The target was a TerB family tellurite resistance protein from Bacteroidota, or possibly one domain of it.

Target sequence: MKSNIKLNEKECTEISTKLSFVIGSIDRVGSGFYGDEETALALLLCFKENKMLDILSNIRRIFDISLEKHLSEDEFEKFIEKEIEVWKPPYNATKEELLKLLQEC

Starting minibinder sequence: MNEEELKELEKLKAEMNKKAIEKVEQKAKRKGITDEDEIWRLKALALNRVHRILTYYRYGDITKEEALRRLNNYFAELD

Modelled complex:
């Protein structure tokens, strides 16, 4: 195991700034609407309008480039395949089922 | 990257995503993997790999040619 992976000031600043935007924006949505449906629509709007996937991909890129340099190609691939999880959406859920699931959170 | 280049990147991403899904489905059939949750996970990993490589291209870390080389190598590993 290698001891350290380092990010320079520019990389840290870009990550902190971008994460603050994502977190702050999601927080404002969650505190600004009275119902789950309105909140869900606002969150979707937030993600589409601000291209949140692009922002998060850029943040991940900064980390991944440093990790790829630190690890061998085989070690990096093993990390991705074994440690990274993806949430599986309930694709067949109706609107009412989704609303019920939200109540249970 | 300008607006026209981003549109072409989105087209490339869609093409590579489709190919990645097809390769995973072919590999799952060839290996006898029938667990739908595992197949779904394998697809998610493949799409993640495509997205990561094309993100490097989008932000200028690698050229388009290098991105395509990495993608083709990955698809060969799925064979």
């Amino acid at each position: 195991m290698k001891s350290n992976i380092k990010l320079n000031e520019k990389e840290c600043t870009e990550i902190s700034t971008k994460l603050s935007f994502v977190i702050g924006s999601i927080d404002r949505v969650g505190s600004g609407f009275y119902g789950d449906e309105e909140t869900a629509l606002a969150l979707l709007l937030c993600f589409k309008e601000n291209k949140m996937l692009d922002i998060l991909s850029n943040i991940r890129r900064i980390f991944d480039i440093s990790l790829e340099k630190h690890l061998s190609e085989d070690e990096f691939e093993k990390f991705i395949e074994k440690e990274i999880e993806v949430w599986k959406p309930p694709y067949n859920a109706t609107k009412e089922e989704l609303l019920k699931l939200l109540q249970e959170c | 990257m300008n607006e026209e280049e981003l549109k072409e990147l989105e087209k490339l991403k869609a093409e590579m995503n489709k190919k990645a899904i097809e390769k995973v489905e072919q590999k799952a059939k060839r290996k006898g993997i029938t667990d739908e949750d595992e197949i779904w996970r394998l697809k998610a990993l493949a799409l993640n790999r495509v997205h990561r490589i094309l993100t490097y291209y989008r932000y200028g870390d690698i050229t388009k040619e290098e991105a395509l080389r990495r993608l083709n190598n990955y698809f060969a590993e799925l064979d």

All structures and binding effects described here are computed predictions, not experimental observations.

The first trial made the substitution N48Q in the binder's second helix, where the asparagine had formed a hydrogen bond with target R60. It was predicted to be harmless, but brought no gain and was not kept. Glutamine made the same bond, suggesting that either amide could reach the arginine in this setting.

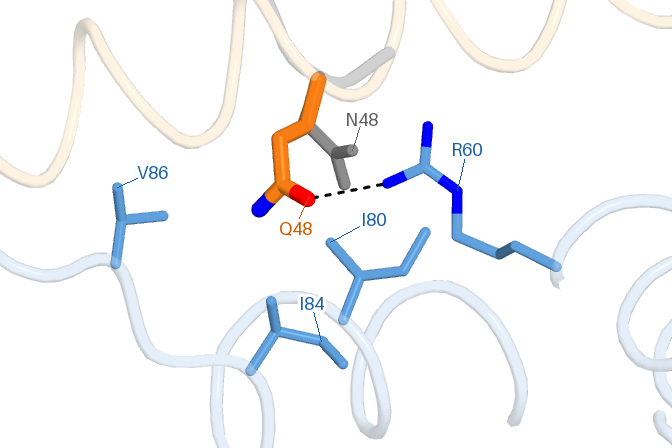
N48Q near target R60, I80, I84 and V86, with the old side chain in gray, the new one in orange and target residues in blue. Throughout, dashed lines are the polar contacts of just the one model drawn; the text goes by what most predictions agree on, which may be fewer bonds.

In the second trial, L45Q replaced a leucine on the same helix that lay against target E81. Computed binding stayed level, and the starting design remained the parent sequence. Glutamine kept the contact and added a hydrogen bond to the E81 backbone, while binder R52 drew away from target F76 and binder D61 from target I65. Gains and losses may have cancelled.

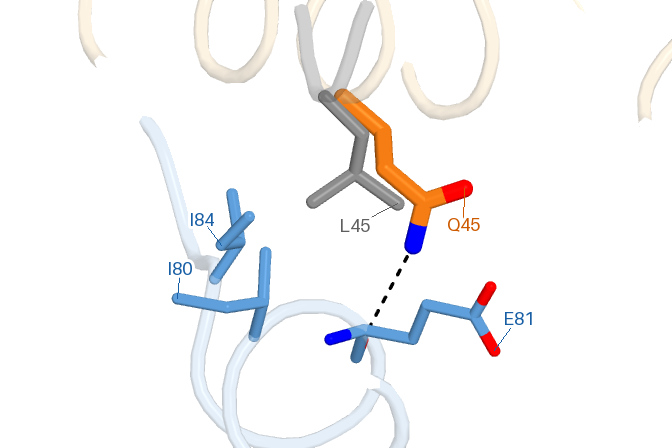
L45Q with target I80, E81 and I84.

The third trial combined W40L+R52M, both in the second helix. The tryptophan had covered target loop residues V86, W87 and K88 and hydrogen-bonded to Y91, and the arginine had rested on target F76. The modelled interaction became much weaker, and the pair was dropped. No reliable complex emerged, so the cost of losing a broad aromatic surface could not be separated from that of losing a charge.

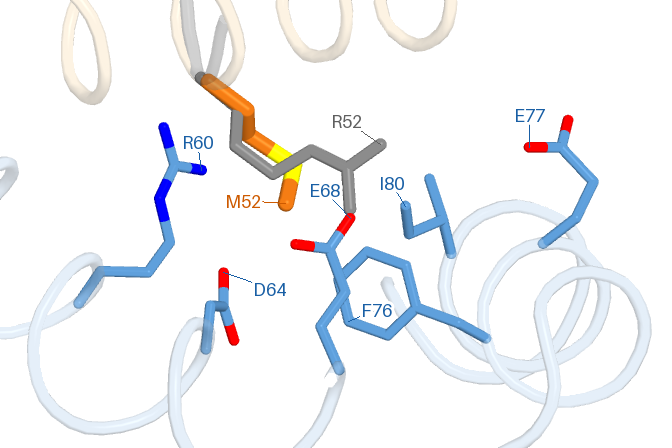
R52M among target R60, D64, F76 and I80.

The fourth trial, D61W, altered the loop after the second helix, where the aspartate formed a salt bridge with target R61 and touched target I65. Computed binding went down, and the aspartate stayed. The binder could not be placed with confidence, but a bulky neutral ring was plausibly a poor replacement for a small acid facing an arginine.

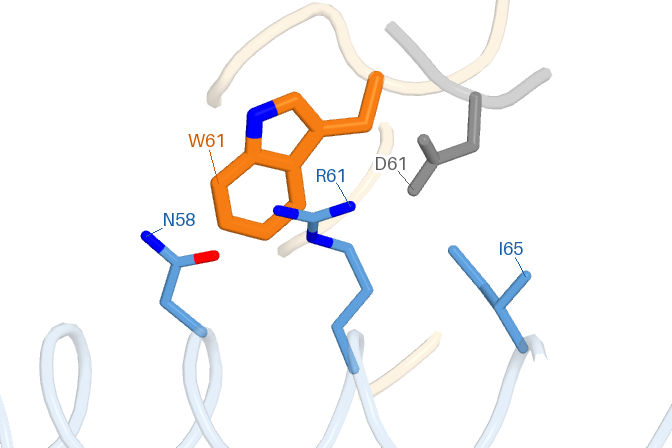
D61W beside target N58, R61 and I65.

The fifth trial introduced T55N+Y59K late in the second helix. The threonine had contacted target S57 and R61, and the tyrosine target N58 and R61. Together they were predicted to be harmless, and the parent sequence was left as it was. Asparagine hydrogen-bonded to target S57 and N58, and lysine took over the tyrosine's contacts, but binder H51 lost its hydrogen bond to target R60. This stretch seemed to accept other polar side chains without profiting from them.

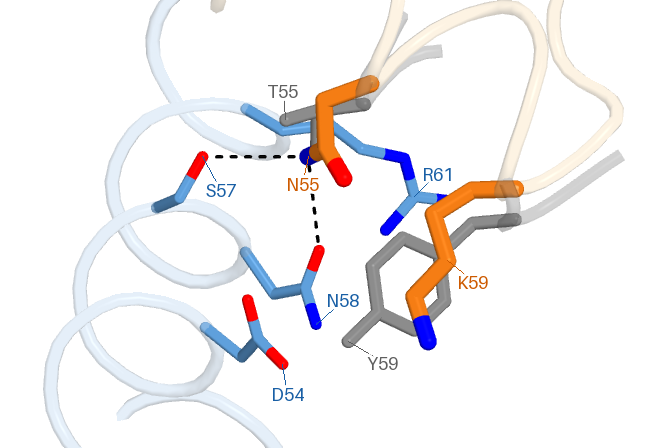
T55N+Y59K with target D54, S57, N58 and R61.

In the sixth trial, Y56R replaced a second-helix tyrosine that lay along target R61, I65 and E68 and hydrogen-bonded to E68. The modelled interaction got stronger, and this variant became the parent sequence. Arginine still touched I65 and now formed a salt bridge with E68. It probably suited the site because its hydrocarbon stem could meet the isoleucine while its charged tip met the acid. Elsewhere, binder R49 switched its salt bridge from target E77 to E81.

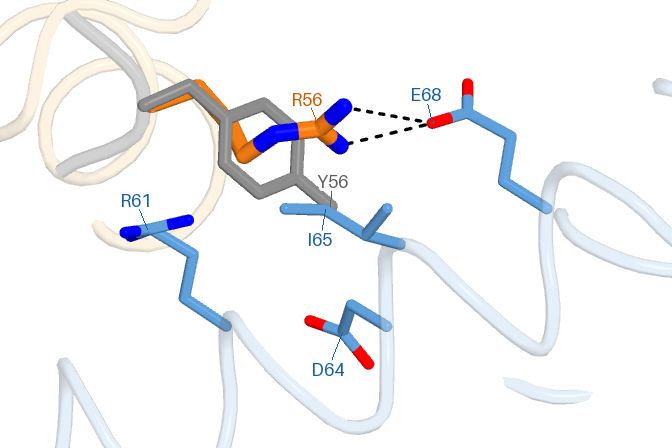
Y56R with target R61, D64, I65 and E68.

The seventh trial paired W40E+F75L. The tryptophan had spread over target V86, W87, K88 and Y91, whereas the phenylalanine, in the third helix, made no lasting contact with the target. The combination was predicted to be harmful and was discarded. Glutamate retained only a contact with K88, and leucine remained off the interface. Uncovering the target loop was the likeliest cause, although F75L might also have disturbed the binder's own packing.

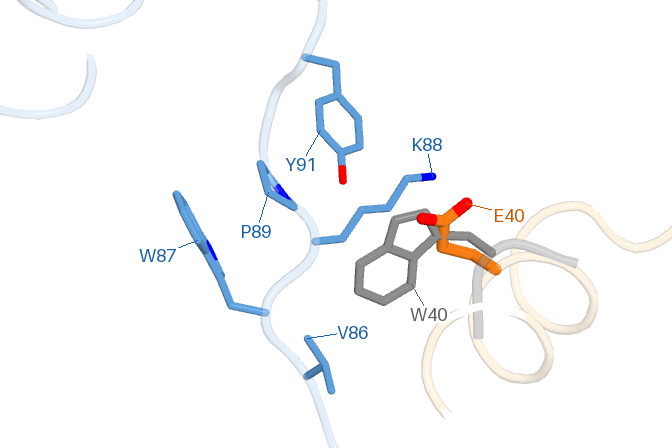
W40E at target V86, W87, K88, P89 and Y91.

The eighth trial tested H51D in the second helix, where the histidine touched target L53 and hydrogen-bonded to target S57 and R60. Computed binding went up, and the substitution was carried forward. Aspartate formed a salt bridge with R60, and this charge pairing apparently outweighed the lost leucine contact. Binder R49 and R58 also gained salt bridges with target E77 and D54, respectively, so some of the benefit may have been indirect.

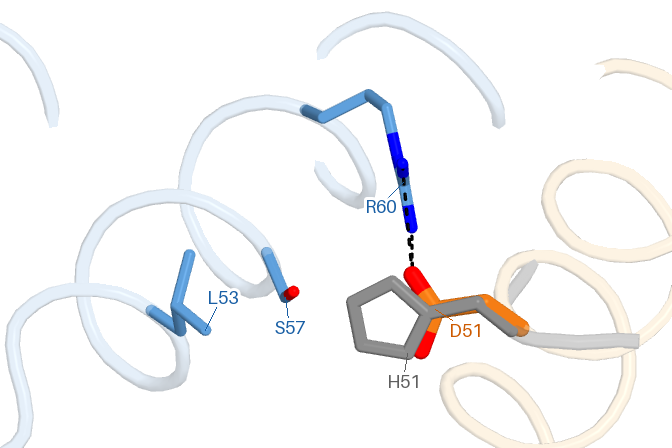
H51D with target L53, S57 and R60.

In the ninth trial, L42I changed a second-helix residue that had no persistent contact with the target. The modelled interaction was essentially unchanged, and leucine was retained. Isoleucine did not engage the target either, as might be expected of an exchange between similar side chains outside the interface.

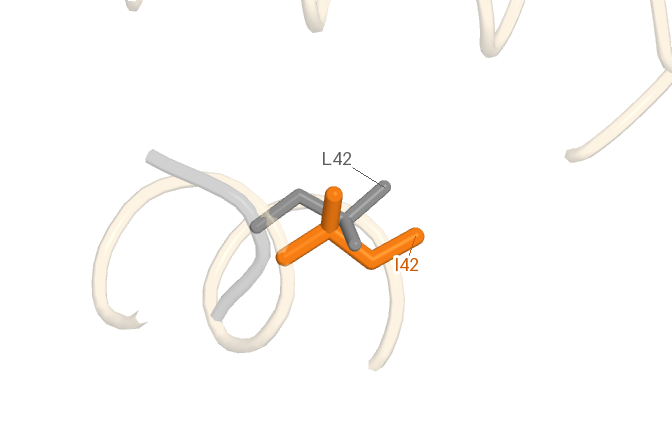
L42I, with no target residue close enough to be drawn.

The tenth trial made R56L+R58Q+Y59F. Binder R56 had touched target I65 and paired with E68, binder R58 had paired with target D54, and binder Y59 had leaned on target N58 and R61. The modelled interaction got weaker, so the parent sequence stood. Leucine and phenylalanine preserved the packing contacts, but the E68 bridge was gone and glutamine only grazed D54. The lost charge pairs offered a likely explanation, though their separate contributions were unknown.

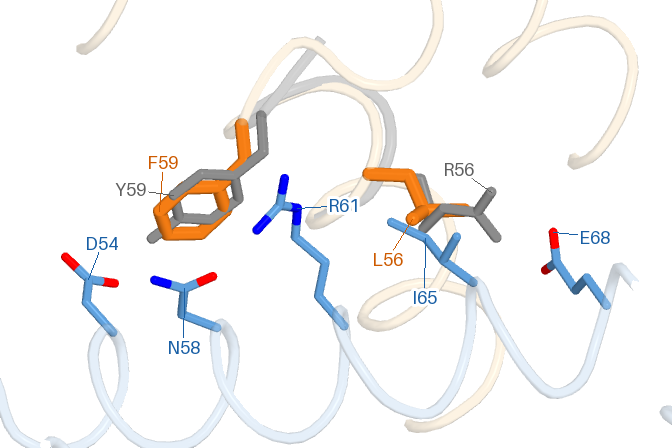
R56L and Y59F with target D54, N58, R61, I65 and E68.

The eleventh trial placed amides at three binder positions through D37N+Y59Q+D61Q. D37, early in the second helix, had formed a salt bridge with target K88. Y59 had contacted target N58 and R61, and D61 had paired with target R61 while touching I65. Computed binding fell steeply, and none of the substitutions was kept. The resulting arrangement was too uncertain to interpret, but neutralizing acids at both ends of the interface may have removed important anchors.

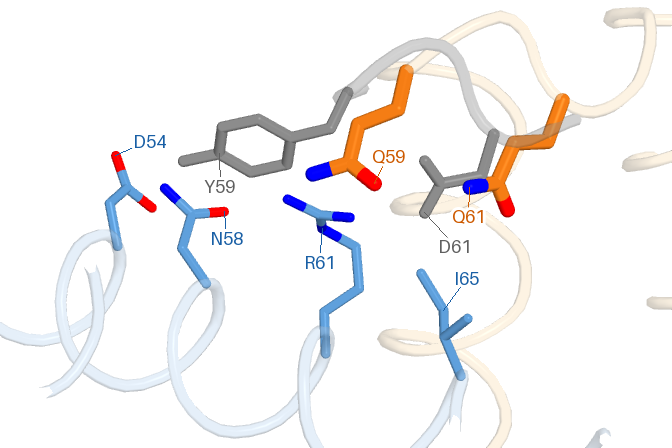
Y59Q and D61Q near target D54, N58, R61 and I65.

The twelfth trial was D37K+R52Q. The aspartate had paired with target K88, and the arginine now bridged to target D64 while lying against I80 and the like-charged R60. The pair was predicted to be very harmful and was rejected. Lysine made no stable target contact, as would be expected of a positive charge facing K88. Glutamine touched target R60, F76 and I80 but could not replace the D64 bridge. Either lost charge pair could have mattered, and relieving the repulsion from R60 evidently did not compensate.

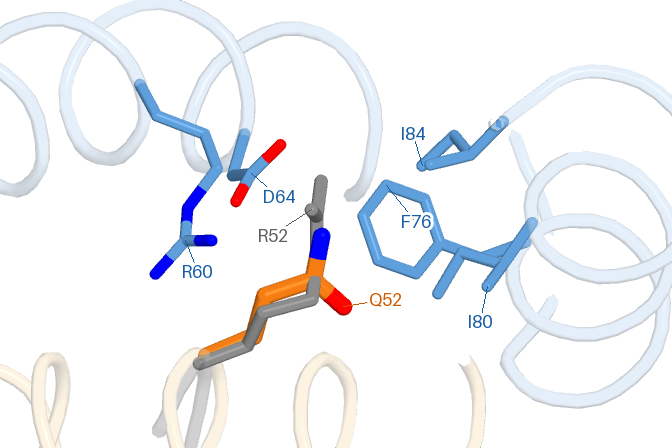
R52Q with target R60, D64, F76, I80 and I84.

In the thirteenth trial, D51S+R70L replaced the aspartate paired with target R60 and a third-helix arginine paired with target E68. Computed binding went down, leaving the parent sequence in place. Serine offered R60 only a hydrogen bond, and leucine no longer engaged the target. The result fitted a preference for an acid at binder position 51, although the loss of R70 may have contributed.

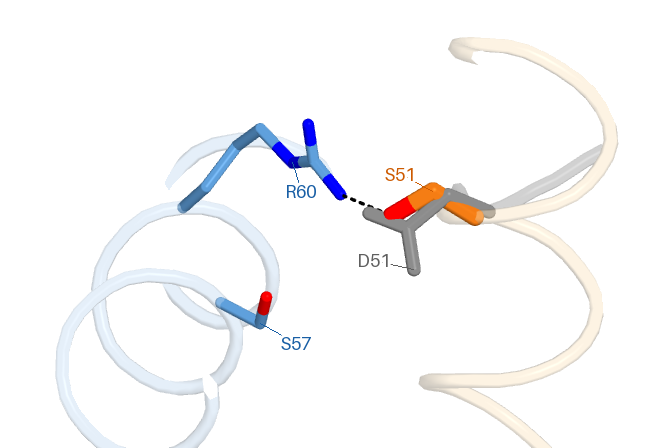
D51S beside target S57 and R60.

The fourteenth trial combined W40F+R58K+E77P. The tryptophan had covered target V86, W87, K88 and Y91, with a hydrogen bond to Y91, and the arginine had paired with target D54. The binder's own E77, near the end of its third helix, had no regular partner on the target. The set was predicted to be helpful, and all three substitutions entered the parent sequence. Phenylalanine gave up the hydrogen bond but kept the packing and extended it to target P89. Lysine maintained the D54 bridge, and proline stayed off the interface. No substitution could be credited alone, but an aromatic face seemed to matter more at position 40 than a hydrogen bond.

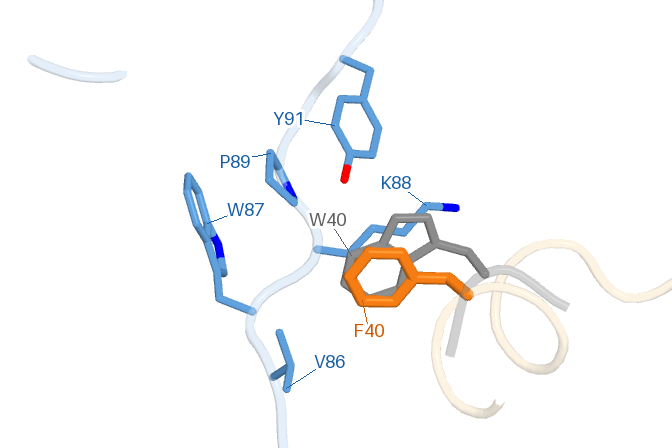
W40F with target V86, W87, K88, P89 and Y91.

The fifteenth trial introduced R49P+R52Q+Y74N. Binder R49 had touched target F76 and paired with target E77, while binder R52 had contacted target R60, F76 and I80 and paired with D64. Y74, in the third helix, had rested against target E77. The modelled interaction got far weaker, and the variant was set aside. No dependable binding geometry was found. Besides the removal of both charges, a proline in the middle of the main binding helix could have distorted its backbone.

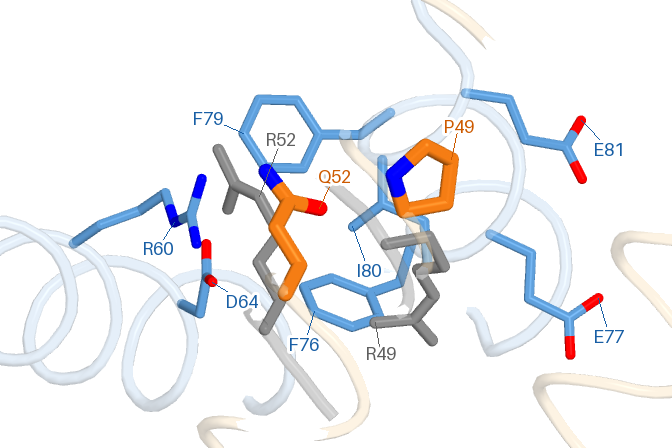
R49P and R52Q near target D64, F76, E77 and I80.

The sixteenth trial made R49K alone, again replacing the arginine that lay on target F76 and paired with target E77. Computed binding dropped sharply, and arginine was retained. Lysine preserved the salt bridge but not the F76 contact. Binder R52 also left F76, binder D61 left target I65, and binder R69 lost its bridge to target E73. Positive charge was therefore insufficient here, perhaps because arginine's broad, flat tip helped to seat the helix against the target.

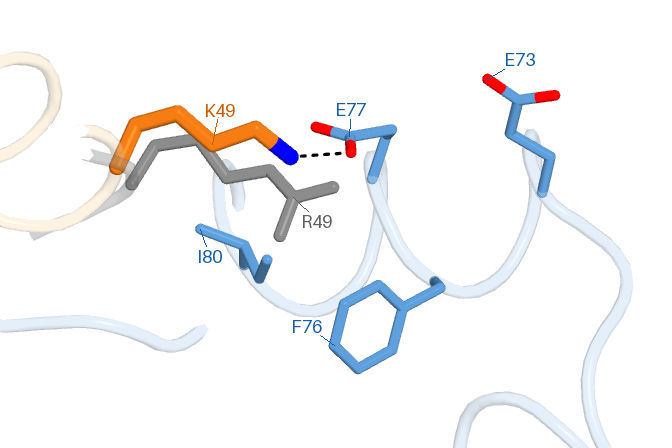
R49K with target E73, F76, E77 and I80.

The seventeenth trial returned to N48Q, with the asparagine now only brushing target R60, I80 and I84. This time the substitution was predicted to be harmful, and it was not adopted. Glutamine pressed against R60 and I84, while binder L45 lost target I80, binder R52 lost target F76, and binder E36 lost a salt bridge with target K88. With binder D51 now engaging R60, the longer amide may have crowded a site that had earlier accommodated it.

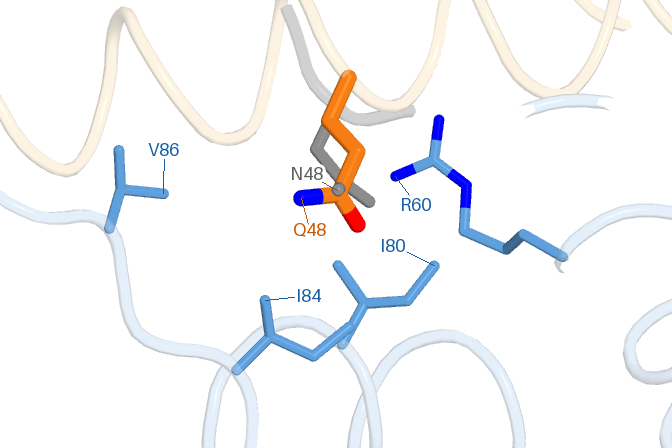
N48Q among target R60, I80, I84 and V86.

In the eighteenth trial, E25L+L78F changed residues in the first and third helices, neither of which had a sustained target contact. The modelled interaction got stronger, and both joined the parent sequence. The new side chains also stayed off the interface, and the E36 bridge to target K88 and the L45 contact with target I80 were lost. The contacts thus did not explain the gain, which may have arisen within the binder's own fold.

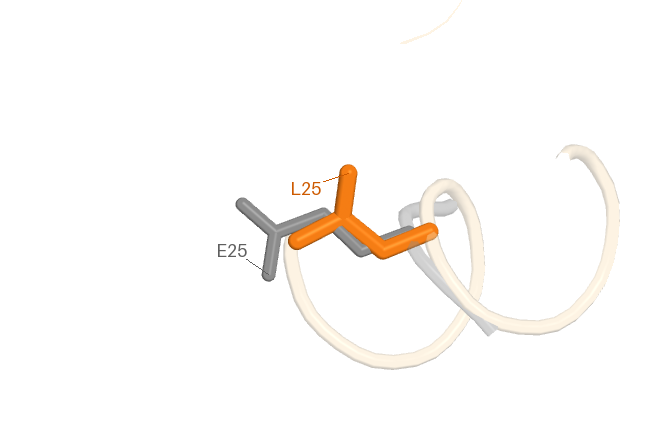
E25L, with no target residue near enough to be shown.

The nineteenth trial, E36I, replaced a glutamate early in the second helix that had only marginal contact with target K88. Computed binding went down substantially, and the glutamate was kept. Isoleucine found no partner on the target, and binder F40 lost its contacts with target V86, W87 and K88. So small an original contact hardly accounted for the effect. The branched, nonpolar side chain may have shifted this end of the helix away from the target loop.

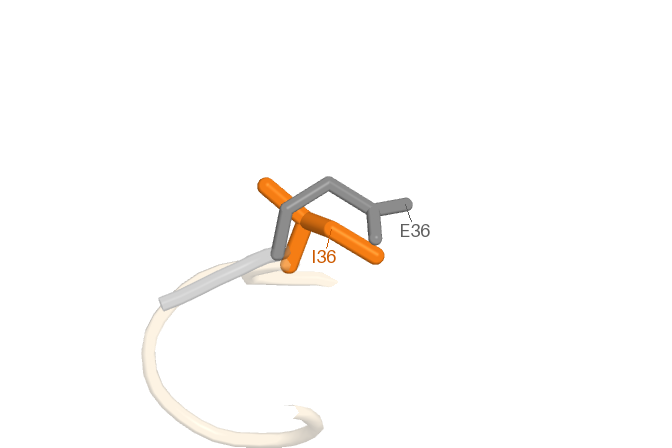
E36I, with the old binder laid onto the new pose and no target residue close enough to be drawn.

The best design was the one from the eighteenth trial, carrying E25L+W40F+H51D+Y56R+R58K+E77P+L78F. Its modelled interaction was far stronger than that of the starting design, and its interface was predicted with confidence.

Final binder sequence: MNEEELKELEKLKAEMNKKAIEKVLQKAKRKGITDEDEIFRLKALALNRVDRILTRYKYGDITKEEALRRLNNYFAPFD

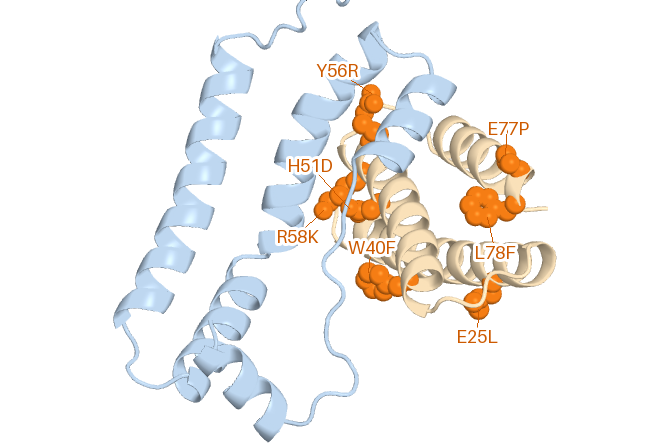
The whole final complex, with the target in pale blue, the binder in pale orange and side chains that differ from the start as orange spheres.

Overall, the predictions favored a binder whose second helix covered the target's V86 to Y91 loop with an aromatic ring at position 40 and met the target's helices with complementary charges. The clearest single-substitution evidence supported aspartate at binder position 51 for target R60, arginine at 56 for target I65 and E68, arginine rather than lysine at 49 for target F76 and E77, and aspartate rather than tryptophan at 61 for target R61. Combined substitutions suggested, less firmly, keeping binder D37 opposite target K88, binder R52 opposite target D64, a basic residue at 58 opposite target D54, and binder R70 opposite target E68.

Binder positions 42, 45, 55 and 59 showed some latitude. The predictions argued against removing paired charges, losing the ring at 40, placing proline in the middle of the binding helix, lengthening N48 in the later design, and putting isoleucine at 36, even though the glutamate there scarcely reached the target.